The target is a bacterial MafI family immunity protein, or possibly one domain of it. The site is a mostly helical surface where many acidic side chains surround a few hydrophobic ones.

Target sequence: MTFDYRKLEEDLTQLLAAMTSLAPSEVSEVREFLAAGEYGVAFETLCGIIKEESKPVPKDVRRKIRELAERMKIDPTWWAGISNGE

Starting design, a 92-residue minibinder: MDLKEAAEILSKMSLMDRFRFGRILDREFGDMIDEKVKYKFFKKIRKKDGAPTAEELEKLFEQAVENIEKKLPAGKELFLRSFEIFLEELAQ

Computed backbone of the complex, before any changes:
């Protein structure tokens, strides 16, 4: 698997910033994994928090989540409910 | 309850329930667990494909508890108590 990890890290950082409904502790939770280079875990953590805490997700952010999930081949269980207009 | 029983129970849970326990573990004990052990734990309990066996989870629980006990002598008891509370919350 050859990725442009710099671009992935940038996209994930921008996605995290766009989720303005996250509490500071939730942001830190995701950033910890991102800083460790655990991009899949970071993304799954973000999606899990959104679902568990019922965070509002703007339409453009939902689209980006789906796009990133497909690029990273993340199991749809993590993101499909979000992309359905939740 | 002991770690083996907790691992057997968790191994049969859904992905989102295992994720929820992972968040509890990180919040309560994350600063006490070596990062490599913690990330191995999270990767294993969050996988849908090849869901972890009870044996794999028991070993991960043992590693996490060993780390916790370096800072909290009753770490095993505290870990198991947190797991029991998690189960109580799921039953509601």
């Amino acid at each position: 698997m050859t990725f442009d990890y710099r671009k992935l890290e940038e996209d994930l950082t921008q996605l995290l910033a766009a989720m303005t409904s996250l509490a500071p502790s939730e942001v830190s939770e995701v950033r910890e994994f991102l800083a460790a280079g655990e991009y899949g875990v970071a993304f799954e953590t973000l999606c899990g928090i959104i679902k568990e805490e019922s965070k509002p997700v703007p339409k453009d952010v939902r689209r980006k989540i789906r796009e990133l999930a497909e690029r990273m081949k993340i199991d749809p269980t993590w993101w499909a409910g979000i992309s359905n207009g939740e | 309850m002991d770690l083996k029983e907790a691992a057997e129970i968790l191994s049969k849970m859904s992905l989102m329930d295992r994720f929820r326990f992972g968040r509890i573990l990180d919040r309560e004990f994350g600063d006490m667990i070596d990062e490599k052990v913690k990330y191995k734990f999270f990767k294993k309990i969050r996988k849908k494909d090849g869901a972890p066996t009870a044996e794999e989870l028991e070993k991960l629980f043992e590693q996490a508890v060993e780390n916790i006990e370096k800072k909290l002598p009753a770490g095993k008891e505290l870990f198991l108590r947190s797991f029991e509370i998690f189960l109580e919350e799921l039953a509601q």

The binder meets this site mainly with its second and third helices. All structures and binding outcomes here are predictions from modeled complexes, with nothing measured. Each trial makes one mutation in the parent sequence, the best binder design up to that point.

The first trial changes Asp26 to Asn in the second helix, and this is predicted to help binding greatly. The aspartate holds a negative charge close to the target's Glu29 and Glu32. Asparagine is nearly the same shape but neutral, and it hydrogen bonds to Glu32, so a repulsion appears to become an attraction. The binder's Lys43 also gains contact with the target's Val41. Asn26 joins the parent sequence.

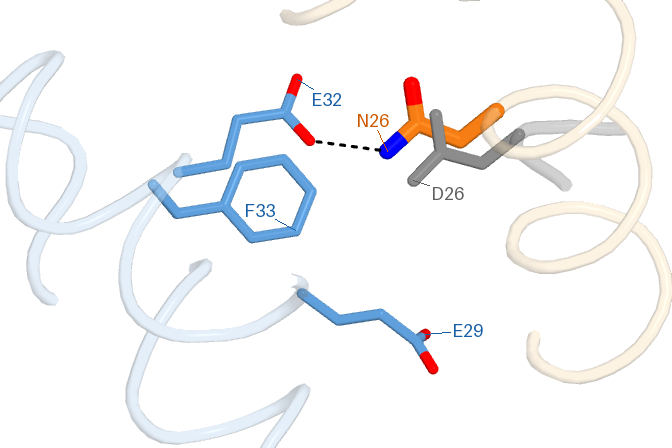
Asp26 to Asn near target Glu29, Glu32 and Phe33, with the old side chain gray, the new one orange and target residues blue. Here and below, any dashes link polar atoms that lie close in one sampled model; only those that persist from model to model count as bonds in the text.

One turn back along the helix, Arg23 to Leu sends predicted binding sharply downward. The arginine forms salt bridges with the target's Glu29, Glu52 and Glu53 and rests against its Ile49. Leucine cannot pair with those charges, which may be why the variant has no reliable modeled pose. Arg23 stays.

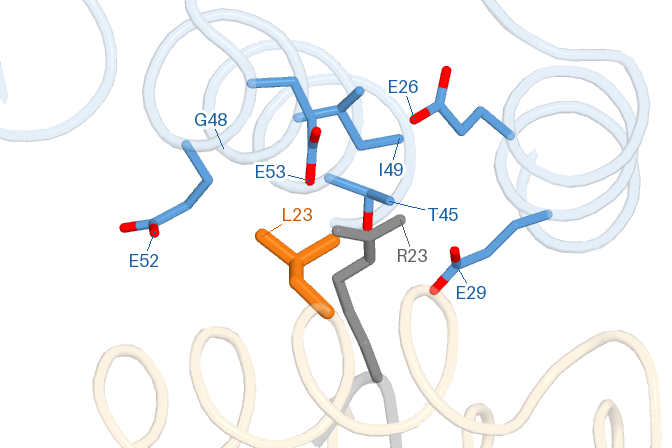
Arg23 to Leu, with target Glu29, Ile49, Glu52 and Glu53.

With Leu15 to Phe, also in the second helix, the variant is predicted to be a much worse binder than the parent sequence. Leucine nestles against the target's Thr77 and Trp78. Phenylalanine is hydrophobic too, but its rigid ring may not fit there; with no convincing pose, that remains a guess. The mutation is dropped.

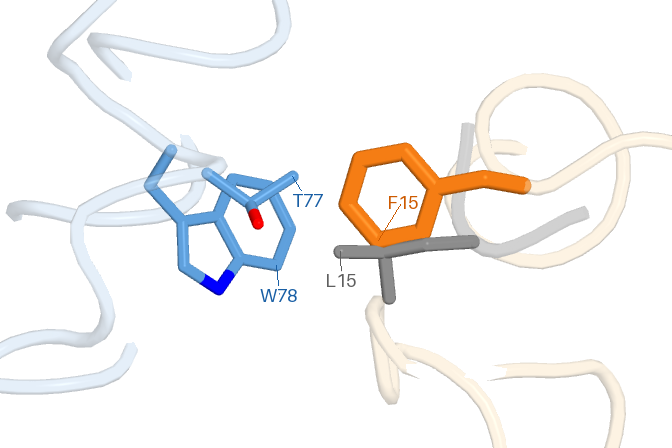
Leu15 to Phe beside target Thr77 and Trp78.

In the third helix, the prediction for Lys38 to Tyr is a large loss. Lysine makes a salt bridge with the target's Glu32, while tyrosine finds no lasting partner. Although the binder's Arg46 gains contact with target Glu44, its Asn26, Tyr39 and Lys48 lose contacts with target Glu32, Glu38 and Asp75, respectively. The disturbance seems to spread, and Lys38 stays.

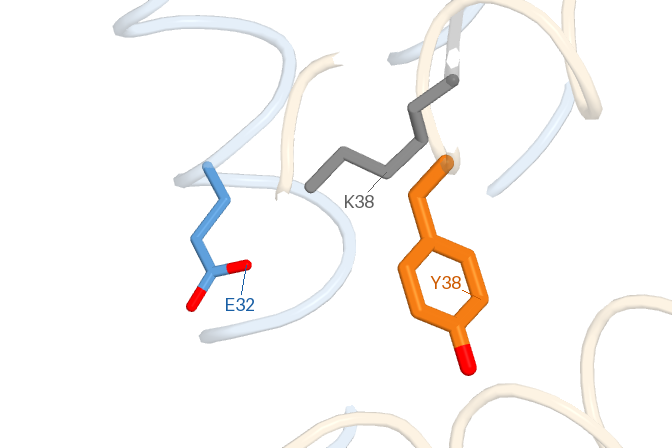
Lys38 to Tyr near target Glu32.

Lys38 to Glu comes out as a predicted setback. The salt bridge gives way to a negative charge beside the target's Glu32, and the binder's Arg46 loses a salt bridge with target Glu44. Both replacements suggest that a positive charge matters here, so the lysine is kept.

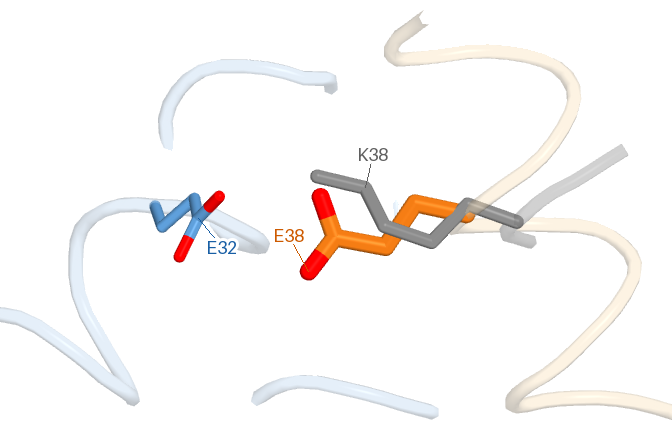
Lys38 to Glu near target Glu32.

Changing Arg20 to Tyr, in the second helix, badly hurts predicted binding. Arginine lies along the target's Glu52 and pairs with its charge. The tyrosine variant cannot be placed with confidence, plausibly because a neutral ring cannot replace that salt bridge. The parent sequence stands.

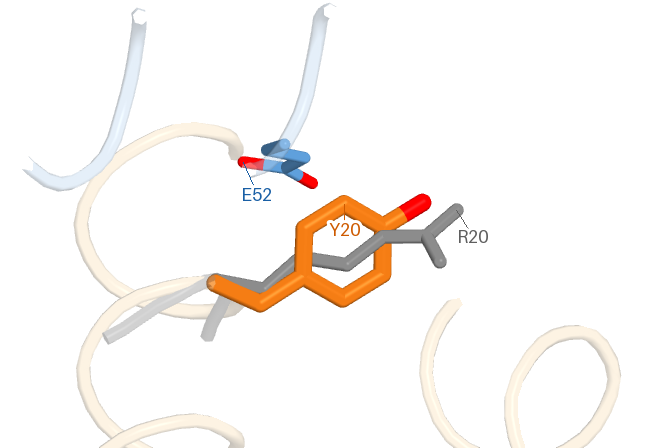
Arg20 to Tyr beside target Glu52.

For neighboring Phe19 to Gln, predicted binding falls steeply. The ring covers the target's Thr45, Gly48 and Trp78, where glycine's lack of a side chain lets a large group come close. Polar glutamine probably fills that space poorly, and no dependable pose emerges. Phe19 stays.

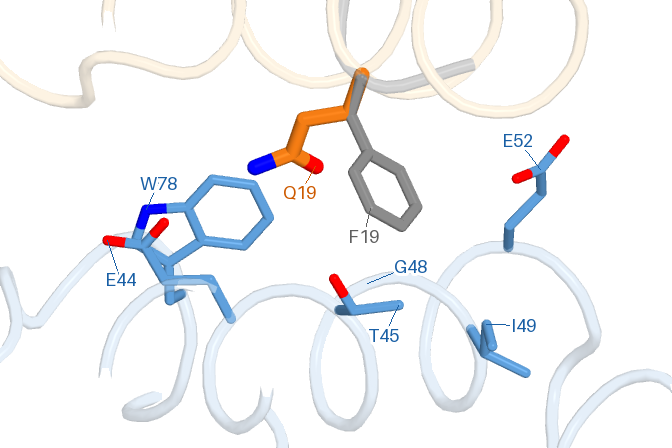
Phe19 to Gln, with the variant laid onto the earlier design's pose, near target Thr45, Gly48 and Trp78.

The Met16 to Leu variant is expected to bind less well than the parent sequence. Methionine reaches from the second helix to the target's Gly48, whereas leucine touches its Trp78 instead. A flexible, unbranched chain may be better at reaching that shallow spot, and it is retained.

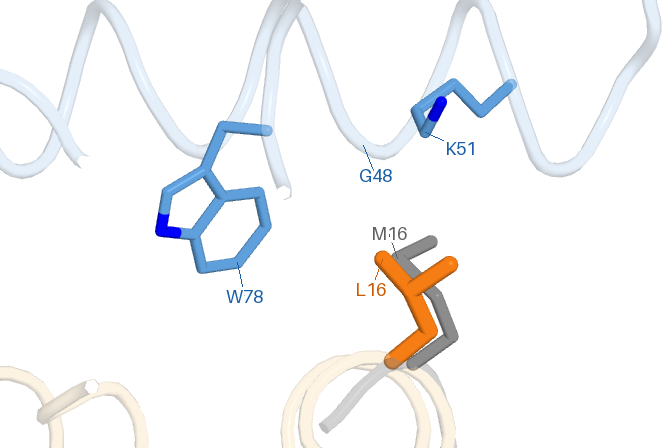
Met16 to Leu among target Gly48, Lys51 and Trp78.

The computed verdict on Arg23 to Tyr is a heavy loss. Tyrosine offers bulk and a hydroxyl, but no charge for the target's Glu29, Glu52 and Glu53. As with leucine, the pose is uncertain, and the missing salt bridges are the likely cause. Arg23 remains.

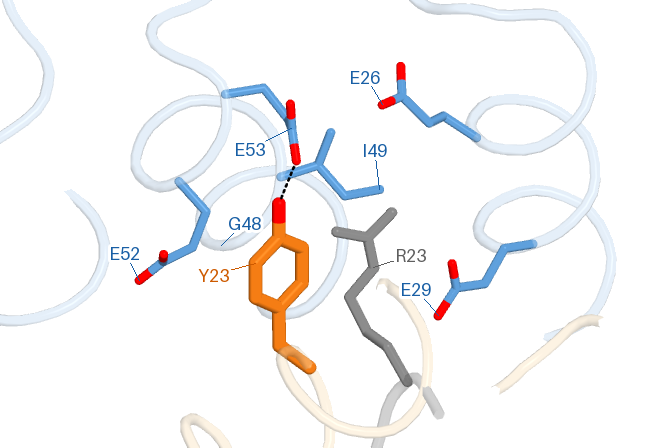
Arg23 to Tyr, with target Glu29, Ile49, Glu52 and Glu53.

Tyr39 to Val, in the third helix, is a predicted improvement. Tyrosine touches the target's Phe33, Ala36 and Glu38, and the smaller valine keeps Phe33 and Glu38. Farther along, the binder's Lys47 meets target Asp75 and hydrogen bonds to Thr77. The binder's Arg46 settles against target Glu44, giving up contact with Trp78 and hydrogen bonds to Thr45 and the Val41 backbone. Less bulk may let the helix seat differently, though this mixed exchange does not clearly explain the gain. Val39 is carried forward.

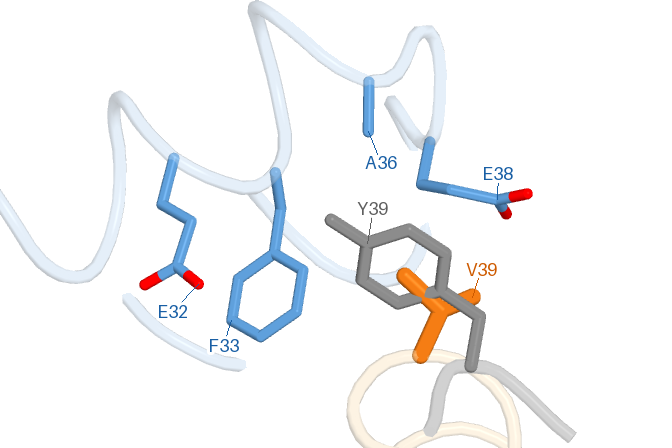
Tyr39 to Val, with target Phe33, Ala36 and Glu38.

On this new parent sequence, Arg23 to Leu is predicted to hurt binding severely. This time there is a pose to inspect: leucine touches the target's Ile49 and Glu52, but the salt bridges are gone. The binder's Asn26 shifts its hydrogen bond from target Glu32 to Glu29, Met16 replaces Arg20 against target Glu52, and Leu15 leaves target Thr77. Nonpolar contact seems a poor substitute for charge, and the mutation is discarded.

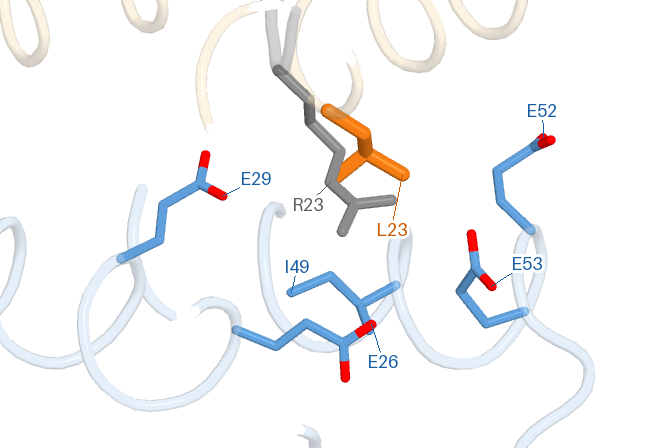
Arg23 to Leu, with target Glu26, Glu29, Ile49, Glu52 and Glu53.

With Arg20 to Lys, predicted binding stays about level. Lysine preserves both the close contact and the salt bridge with the target's Glu52, although the binder's Lys47 lets go of target Asp75 and Thr77. Set beside the tyrosine result, this suggests that either long, positive side chain will serve. The parent sequence keeps arginine.

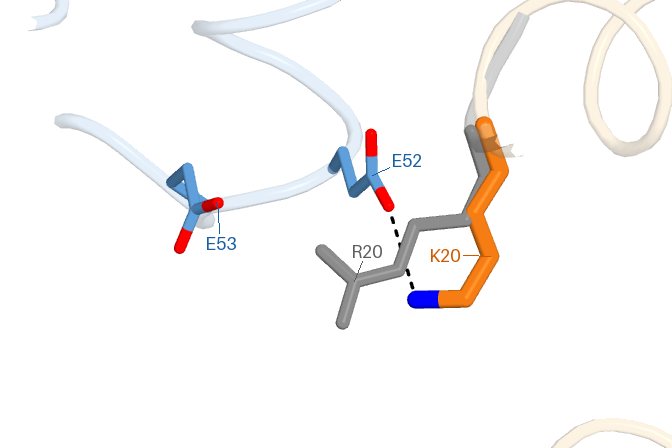
Arg20 to Lys near target Glu52 and Glu53.

Leu15 to Glu gives a weaker predicted binder than the parent sequence. Glutamate still touches the target's Trp78 but loses Thr77. The binder's Lys47 also loses target Asp75 and Thr77, while Lys48 picks up Asp75. Since phenylalanine fares poorly too, this spot seems to depend on both leucine's shape and its nonpolar character. Leu15 stays.

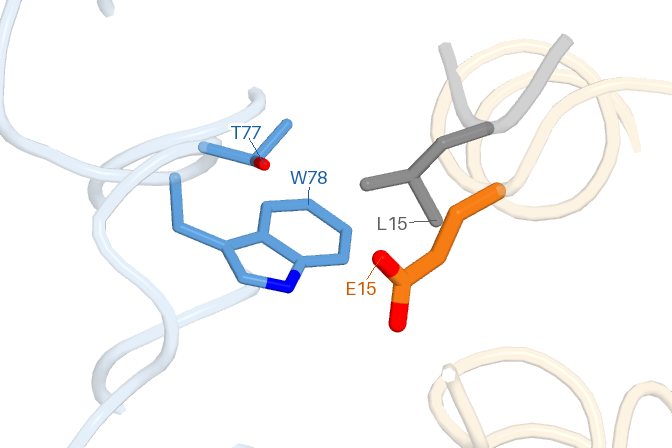
Leu15 to Glu beside target Thr77 and Trp78.

The prediction for Arg46 to Leu, in the third helix, is a gain. Arginine's contact and salt bridge with the target's Glu44 are traded for leucine against its Trp78. The binder's Lys38 gains close contact with target Glu32, and Lys48 takes over at target Asp75 as Lys47 leaves Asp75 and Thr77. The binder's Asp49 also comes near that same aspartate, a like charge. Covering the tryptophan's nonpolar ring plausibly outweighs these costs, and Leu46 enters the parent sequence.

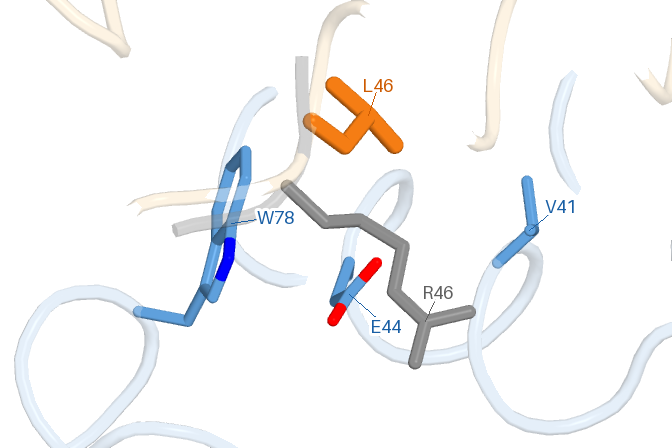
Arg46 to Leu, with target Val41, Glu44 and Trp78.

Glu35 to Ile, earlier in that helix, is computed to be a roughly neutral change. Glutamate touches the target's Ala36, and isoleucine adds contact with its Glu32. The binder's Asp49 also no longer sits close to target Asp75. These changes look favorable, so the contacts do not explain the flat result. Glu35 is kept.

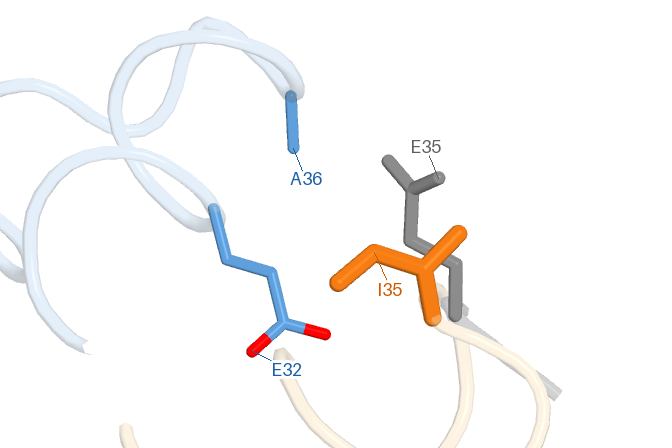
Glu35 to Ile near target Glu32 and Ala36.

Tried with Val39 and Leu46 in place, Lys38 to Glu hurts predicted binding. Lysine both leans on the target's Glu32 and pairs with its charge, while glutamate leaves like charges side by side. No other contacts change, which points to a local cause. Lys38 stays.

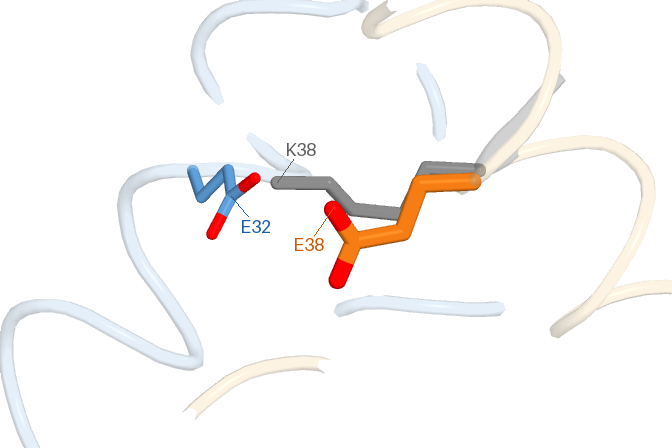
Lys38 to Glu beside target Glu32.

On the same parent sequence, Arg20 to Lys moves predicted binding neither up nor down to any real extent. Lysine again keeps arginine's contact and salt bridge with the target's Glu52, and the binder's Asp49 is no longer near target Asp75. The mutation is not adopted.

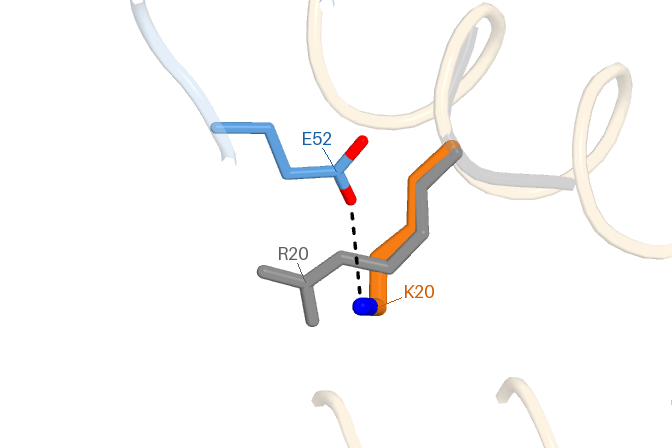
Arg20 to Lys beside target Glu52.

The best design overall carries Asp26 to Asn, Tyr39 to Val and Arg46 to Leu. It is predicted to bind far better than the starting design, with a confidently modeled interface.

Final sequence: MDLKEAAEILSKMSLMDRFRFGRILNREFGDMIDEKVKVKFFKKILKKDGAPTAEELEKLFEQAVENIEKKLPAGKELFLRSFEIFLEELAQ

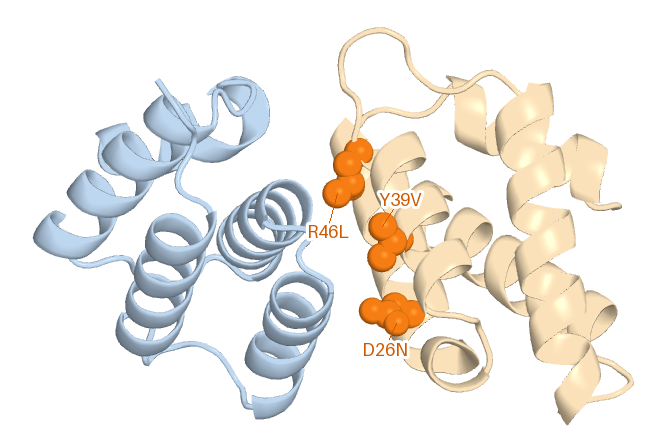
The whole final complex, with the target pale blue, the binder pale orange and side chains that differ from the start as orange spheres.

For this target, the predictions favor positive charge facing the glutamates: binder Arg23 for target Glu29, Glu52 and Glu53, arginine or lysine at position 20 for Glu52, and Lys38 for Glu32, with neutral Asn26 alongside. Around the target's Trp78 and Gly48, they favor well-fitted hydrophobic side chains, namely the binder's Leu15, Met16, Phe19 and Leu46. At the target's Phe33, valine is preferred to tyrosine at binder position 39. Binder Phe42 also touches Phe33, and Lys43 pairs with target Glu38, though neither is varied here.

The predictions argue against acidic side chains at binder positions 26 and 38, uncharged replacements at 20, 23 and 38, and polar ones at 15 and 19. Even swaps between hydrophobic residues carry a predicted cost at 15 and 16, where shape appears to matter as well as chemistry.